# Fitting a minibinder to a GyrI-like protein

The surface our binder covers belongs to a GyrI-like domain-containing protein from an unclassified Oceanotoga. It is built from strands, helices and connecting loops, and it mixes aromatic and aliphatic side chains with charged groups and accessible backbone. The binder is a helical protein of 84 residues that meets this surface mainly through its second and fourth helices.

Target sequence: MNMSPKFVRLESFNVLGFRYFGKNENNEISDLWTKFHLEIKKYKEFINKDKIGLCSKANINGDFEYICGIILNEEEKIDLKNMVSKKVISNDYIVFKHVGKVEKLDKTYEEIKKWFINSKVNFDDDYDFEYYGKGYKNDEDDSVIYIYYPIKNEDVLD

Starting binder: PTLEEIKEEIKQLPPELRKKVEEQVRRYKQFIDKVTLEELYELIKEYQAGKMDDKEFYQKFAKILRLSPRGAVYLQAHKNGLNQ

Backbone model:
């Protein structure tokens, strides 16, 4: 109800990081971020890069792909032996803003769901992502997370 | 409402609609929590009351299920991981 999402077009970019595929039944995604942070801090040039959590839709068996990593523009061709590089194509998005502690994130996602249900906008369900930029402060009251959903062009008219 | 109650209501849908709805439930069943069950049940009751056609019902049903995993998945990302 009080959400004011923005429509944004992004050029393609690359995500460099660690990949998980499965159901996340044993906190594997949390462990993935832990491993990623330990590895990425070895590279001074990447410490200040913005971070991303990229989640695919579940397949028919309920398995999904999750990639945690840093955002590189398309011109940044960087390969690290222990990491994957995933291209995200140019696309249009609706972007929601979360402000606050992680414990309030459930409420934010409930409101996003209500927003979509009450709108004519349909998202492309192939993937979505959380973006952790300059305003991300872990679990502080003023921490910012941006949540991106790719959308179909016809849905932009709303 | 329980998942079994939702499944029983789904069986009463027109056959082609039921088939599509059941596929969505199979895809996302591991993410269906109490809030999602309440949302689905309310939507089913609105459909049964004649407030929407099959197309609108399926679209909303699919949105509820497709969006439910996102909160649960992303919350897991923040447990211990992003703060380290």
């Amino acid at each position: 109800m009080n959400m004011s999402p923005k429509f944004v077009r992004l050029e393609s970019f690359n995500v460099l990081g660690f990949r998980y595929f499965g159901k996340n039944e044993n906190n594997e995604i949390s462990d993935l971020w832990t491993k990623f942070h330990l590895e990425i801090k070895k590279y001074k040039e990447f410490i200040n890069k913005d971070k991303i959590g990229l989640c695919s839709k579940a397949n028919i068996n309920g398995d999904f792909e999750y990639i945690c990593g840093i955002i590189l523009n398309e011109e940044e061709k960087i390969d690290l032996k222990n990491m994957v590089s995933k291209k995200v194509i140019s696309n249009d998005y609706i972007v929601f803003k979360h402000v606050g502690k992680v414990e309030k994130l459930d409420k934010t996602y409930e409101e996003i769901k209500k927003w979509f249900i009450n709108s004519k906008v349909n998202f492309d369900d192939d993937y979505d992502f959380e973006y952790y930029g300059k305003g991300y402060k872990n679990d502080e009251d003023d921490s910012v997370i941006y949540i991106y959903y790719p959308i179909k062009n016809e849905d932009v008219l709303d | 409402p329980t998942l079994e109650e939702i499944k029983e209501e789904i069986k009463q849908l027109p056959p082609e609609l039921r088939k599509k709805v059941e596929e969505q439930v199979r895809r996302y069943k591991q993410f269906i929590d109490k809030v999602t069950l309440e949302e689905l049940y309310e939507l089913i009751k609105e459909y049964q009351a004649g407030k929407m056609d099959d197309k609108e019902f399926y679209q909303k049903f699919a949105k509820i299920l497709r969006l439910s995993p996102r909160g649960a998945v992303y919350l897991q990302a923040h447990k211990n991981g992003l703060n380290q």

All structures and binding outcomes here are computational predictions, and none comes from an assay. Each design mutates the running best, which at first is the starting binder.

## 1. Q76→E

Is Q76→E an improvement over the running best? No, its predicted binding is on par. In binder helix 4, Q76 only grazes target N24, N27 and S30. Glutamate rests against target N27 and S30 and hydrogen-bonds to the serine. That bond may only repay the cost of drawing a charged group out of water. We keep the starting binder.

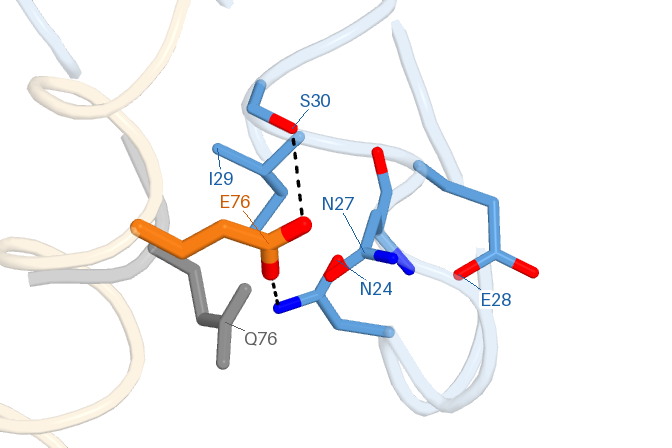
Q76→E, with the old side chain in gray, the new one in orange and target residues, including N24, N27 and S30, in blue. In every panel, a dashed line is a polar contact in that particular model; the discussion ignores those that don't recur across predictions.

## 2. P69→M

Does P69→M compromise recognition of the target? No, predicted recognition improves. The proline, in helix 4, has no steady partner, whereas methionine reaches target K57, A58 and F64. A long, flexible, nonpolar side chain plausibly fills space beside the aromatic ring that proline leaves empty. Although binder R70 loses a backbone hydrogen bond to target S56, this design becomes the running best.

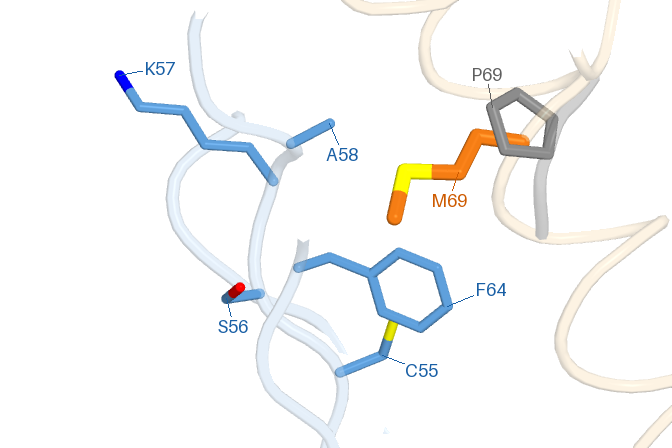
P69→M beside target K57, A58 and F64.

## 3. V73→W

Does V73→W weaken binding? No, modelled binding looks unaffected. Valine in helix 4 touches target C55 and F64. Tryptophan keeps target F64 and exchanges C55 for I29 and Y66, while binder M69 slips off target K57. There seems to be room for a large ring but no net reward, so valine stays.

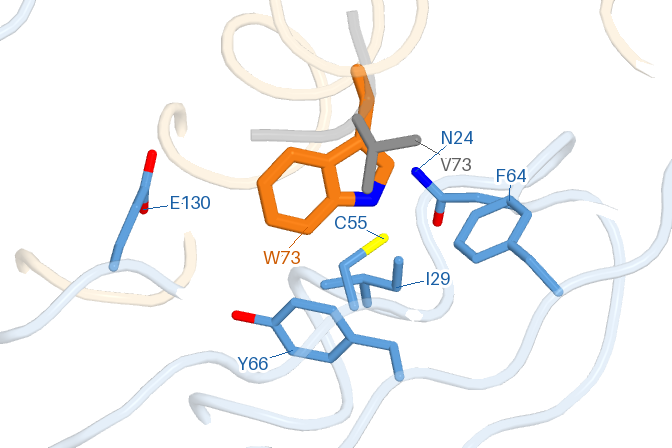
V73→W among target I29, C55, F64 and Y66.

## 4. E39→L

Would E39→L outcompete the running best? No, it is predicted to lose. From helix 3, E39 lies against target K113 and I117 and forms a salt bridge with the lysine. Leucine touches both but cannot pair with a charge, and binder S68 also loses its hydrogen bond to that lysine. Stripping away these polar partners is the likely cost, and we keep glutamate.

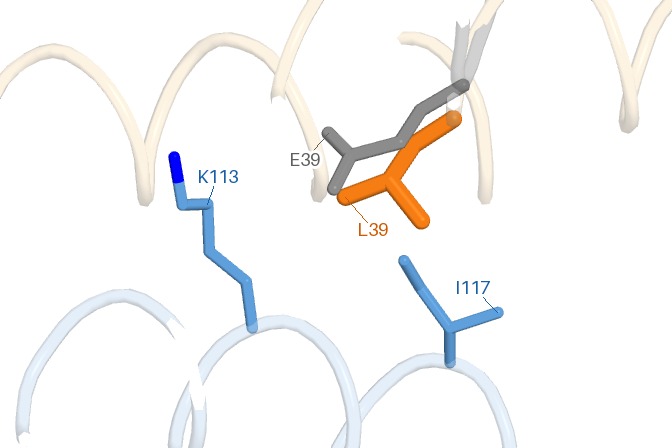
E39→L next to target K113 and I117.

## 5. Y28→F/L75→A

Does Y28→F/L75→A retain, exceed or fall short of the binding of the running best? It falls short in the prediction. In helix 2, phenylalanine preserves the tyrosine's contact with target A58. In helix 4, leucine sits against target L105 and D106, while alanine scarcely reaches the latter. Lost packing is the natural suspect, but the missing tyrosine hydroxyl could also matter. Neither mutation is kept.

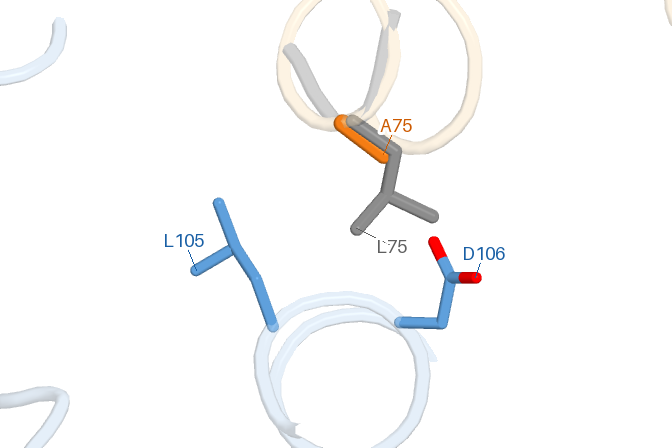
L75→A opposite target L105 and D106.

## 6. Y28→R/R70→K

Does Y28→R/R70→K improve on the running best? No, it is a predicted step backward. Binder position 28 gives up target A58 for a salt bridge with target D125. In helix 4, lysine keeps R70's bridge to target D128 and bonds to the backbone of target C55 and S56, but loses the arginine's packing against target F123 and Y149. The new polar links may not repay the packing lost at either position. The pair is dropped.

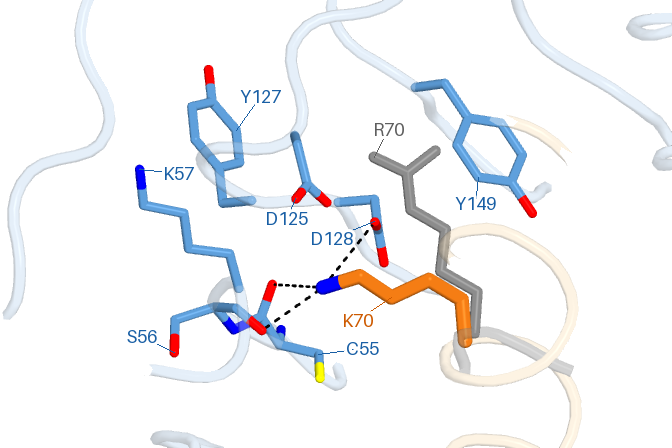
R70→K near target C55, S56, D128 and Y149.

## 7. E39→I

Does E39→I compromise recognition? Yes, computed recognition suffers. Like leucine, isoleucine stays against target K113 and I117 but forfeits the salt bridge. Binder D33 now pairs with that lysine, apparently without making up the difference. Two nonpolar replacements thus suggest that the charge at position 39 matters, and glutamate stays.

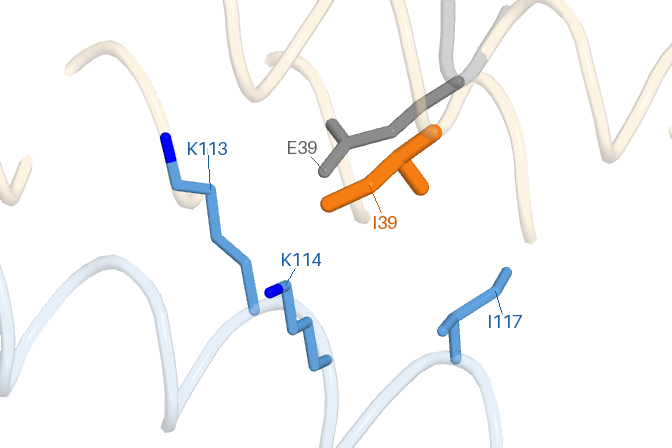
E39→I beside target K113, K114 and I117.

## 8. R27→N/H78→Y

Does R27→N/H78→Y weaken binding? Yes, and the predicted loss is large. In helix 2, R27 hydrogen-bonds to the backbone of target A58 and lies along N59 and I60, a loop that the shorter asparagine hardly reaches. In helix 4, tyrosine finds the backbone of target G100 and N138 but gives up histidine's hydrogen bond to target E130 and its contact with target Y132. Either mutation, or both, could be responsible, and neither goes forward.

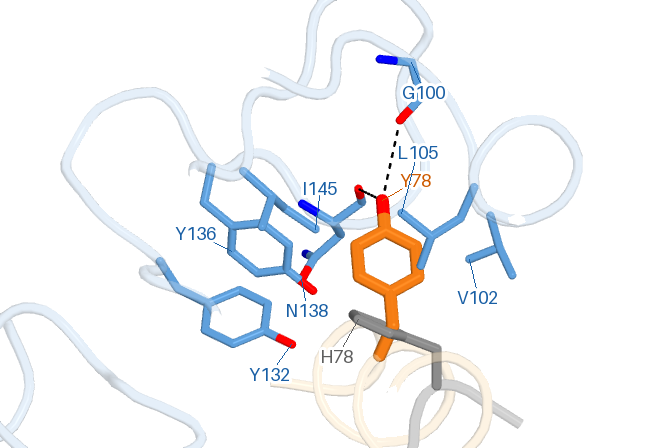
H78→Y among target G100, V102, L105, Y132 and N138.

## 9. R70→K/V73→I

Would R70→K/V73→I outcompete the running best? Plausibly not, as they look evenly matched in the model. Lysine preserves the bridge to target D128 while trading target F123 and Y149 for Y109. Isoleucine touches target C55 and F64 just as valine does. Both mutations conserve the local chemistry, which may explain the tie. The running best is unchanged.

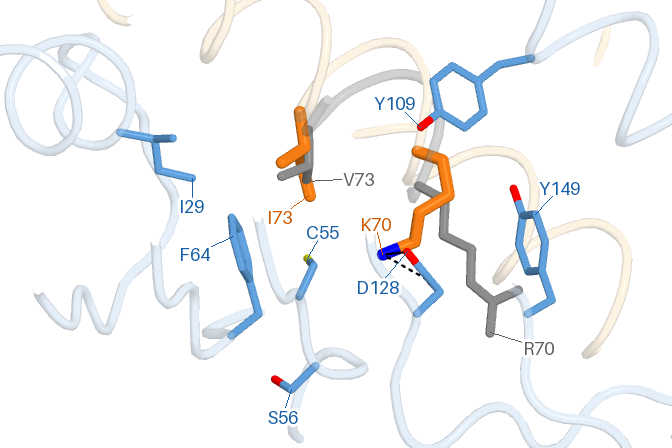
R70→K/V73→I with target C55, F64, Y109 and D128.

## 10. R70→K/Q76→E

Does R70→K/Q76→E match, exceed or fall short of the running best? Its predicted binding exceeds it. Lysine again pairs with target D128 and leaves F123, but now touches both Y109 and Y149 on the target and bonds to the backbone of F129. Glutamate loses Q76's current hydrogen bond to target N24 and makes only glancing contact.

The lysine's fit is a tempting explanation, yet lysine brings no gain with its earlier partners, and Q76→E alone is neutral in the starting binder. The credit belongs to the pair, and both enter the running best.

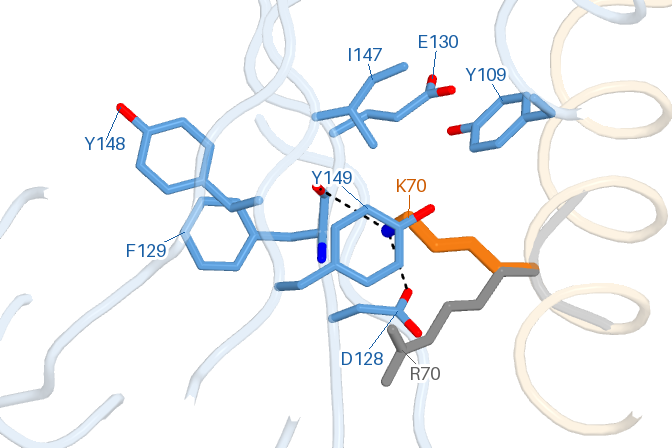
R70→K beside target Y109, D128, F129 and Y149.

## 11. V35→K/R66→I

Is V35→K/R66→I an improvement for binding the target? Yes, a predicted improvement. In helix 3, valine hardly reaches target E110, whereas lysine lies against it and forms a salt bridge. In helix 4, isoleucine keeps R66's packing with target F123 and D125 but sheds a backbone hydrogen bond, a bridge to target D128 and contact with target K57. The new charge pair may help, as may removing an arginine from beside a lysine. We carry both mutations forward.

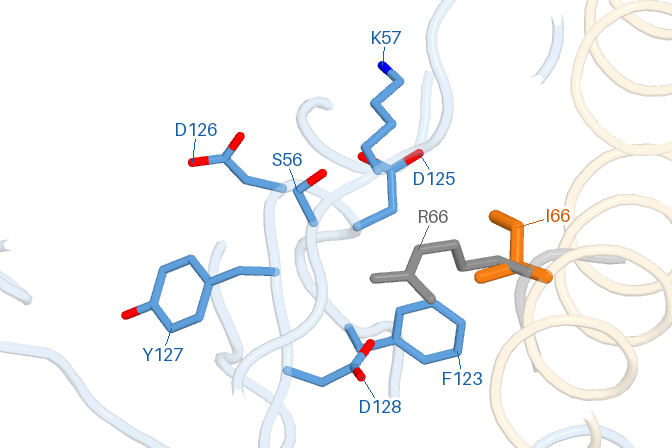
R66→I near target K57, F123, D125 and D128.

## 12. R27→Y/L67→F

Does R27→Y/L67→F compromise recognition? Yes, according to the prediction. Tyrosine still touches target N59 and I60 but lacks arginine's bond to the backbone of target A58. In helix 4, L67 nestles among target K113, F116, F123 and Y149, and phenylalanine adds I112 to that set. The missing bond or a crowded pocket could explain the loss. Neither mutation is kept.

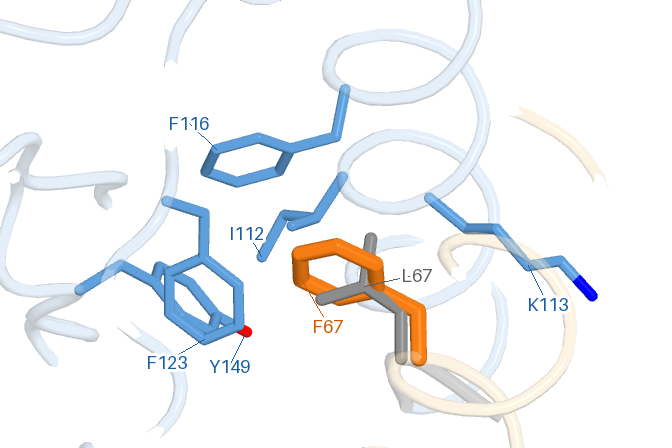
L67→F among target I112, K113, F116, F123 and Y149.

## 13. K35→F

Does K35→F weaken binding? Yes, it is expected to. Phenylalanine still leans on target E110, but the salt bridge is gone. This single mutation suggests that an opposite charge suits that glutamate better than nonpolar bulk does. Lysine stays.

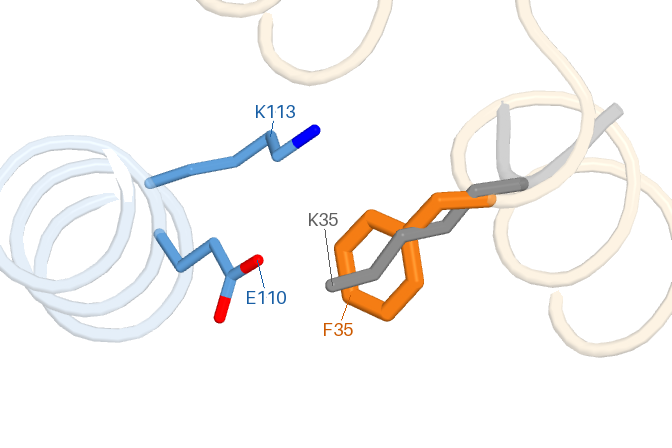
K35→F next to target E110 and K113.

## 14. Q24→R/E39→K

Would Q24→R/E39→K outcompete the running best? No, the model suggests it would lose. In helix 2, arginine turns a faint contact with target D125 into a salt bridge. Lysine at 39 bridges to target E110, but replaces the acidic partner of target K113 with a like charge. That reading fits the other losses at position 39, although the arginine's effect is not isolated. We discard both.

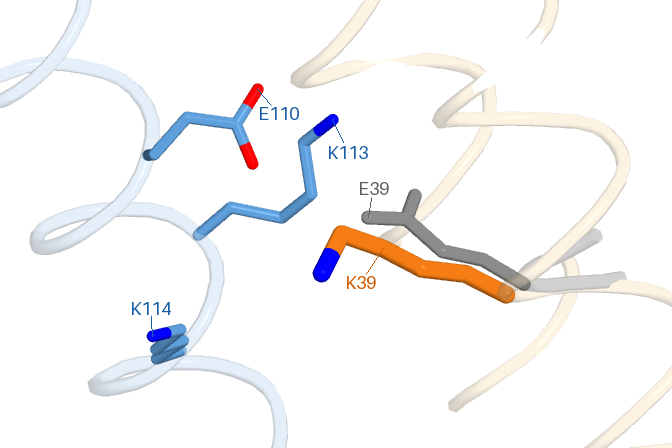
E39→K near target E110, K113 and K114.

## 15. K70→I

Does K70→I retain, surpass or fall below the binding of the running best? It is computed to fall below. In the running best, lysine pairs with target D128 and donates hydrogen bonds to the backbone of target C55 and S56. Isoleucine touches target D128 and Y149 but can supply neither polar interaction. The site appears to need a positive charge on a long side chain, so lysine remains.

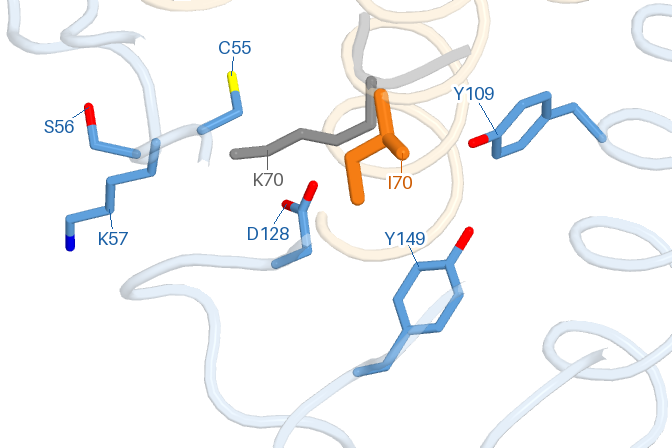
K70→I beside target C55, S56, D128 and Y149.

## 16. Q59→R/E76→W

Does Q59→R/E76→W improve on the running best? No, predicted binding takes a step backward. Both original residues, in helix 4, only skim the target. Arginine now hydrogen-bonds to target N122 and touches L157, while tryptophan rests on target N24 and F64. Binder K63 loses its own bond to target N122, but the contacts do not clearly explain the outcome. Neither mutation goes forward.

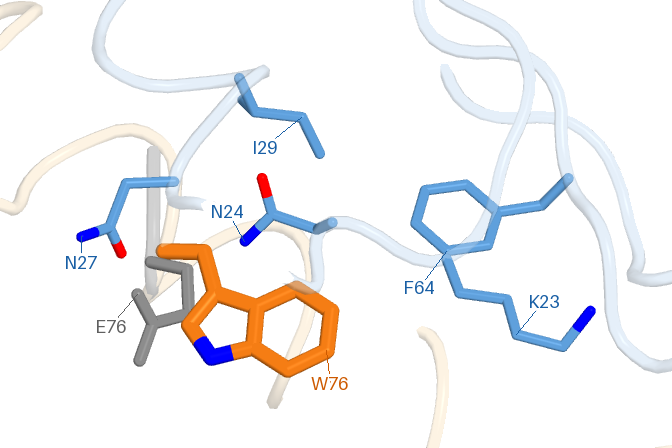
E76→W near target N24, N27 and F64.

## 17. Y58→H/L75→F

Does Y58→H/L75→F compromise recognition? No, modelled recognition is about the same. In helix 4, Y58 only brushes target L157 and D158, and histidine has no steady partner. Phenylalanine keeps leucine's contacts with target L105 and D106 and adds E103. Position 75 seems to tolerate a ring, but without a gain the running best stands.

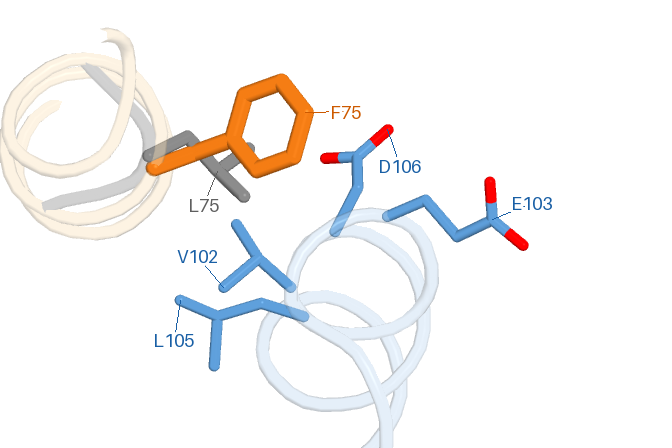
L75→F opposite target E103, L105 and D106.

## 18. L67→M

Does L67→M weaken binding? Yes, in the prediction it does. Like phenylalanine, methionine keeps target K113, F116, F123 and Y149 and also reaches I112, while binder K63 loses its hold on target N122. The pocket contacts alone do not explain the loss; perhaps leucine's compact, branched shape sits there with less disturbance to its neighbours. We keep leucine.

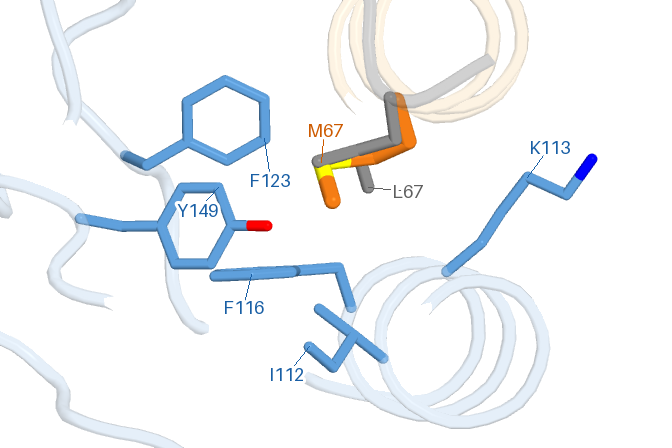
L67→M among target I112, K113, F116, F123 and Y149.

## What does this target want?

The overall best is design 11, which carries V35→K/R66→I/P69→M/R70→K/Q76→E. Its predicted binding is far better than that of the starting binder, and its interface is modelled with confidence.

Final binder: PTLEEIKEEIKQLPPELRKKVEEQVRRYKQFIDKKTLEELYELIKEYQAGKMDDKEFYQKFAKILILSMKGAVYLEAHKNGLNQ

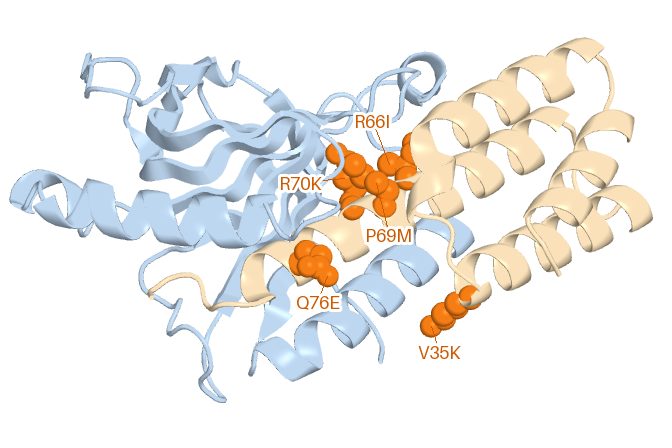
The final complex, with the target in pale blue, the binder in pale orange and the side chains that differ from the start as orange spheres.

Helix 4 carries most of the interface. There the predictions favor leucine at 67 in the target's aromatic pocket, methionine at 69 against target F64, and a positive charge at 70 facing target D128. Lysine at 70 is favored together with glutamate at 76, and isoleucine at 66 together with lysine at 35. Binder K63 and Y74 combine packing with hydrogen bonds to the target backbone, though neither is tested by mutation.

On helix 3, the predictions favor complementary charges: lysine at 35 for target E110 and glutamate at 39 for target K113. They also support keeping binder R27 against the target's A58 loop and binder H78 bonded to target E130, with the caution that this evidence comes from paired mutations.

Extra bulk at 73 or 75 appears tolerated but unrewarded. The predictions argue against nonpolar replacements for the charges at 35, 39 and 70, against longer or larger side chains at 67, and against assuming that a new contact is worth the salt bridge or hydrogen bond it displaces.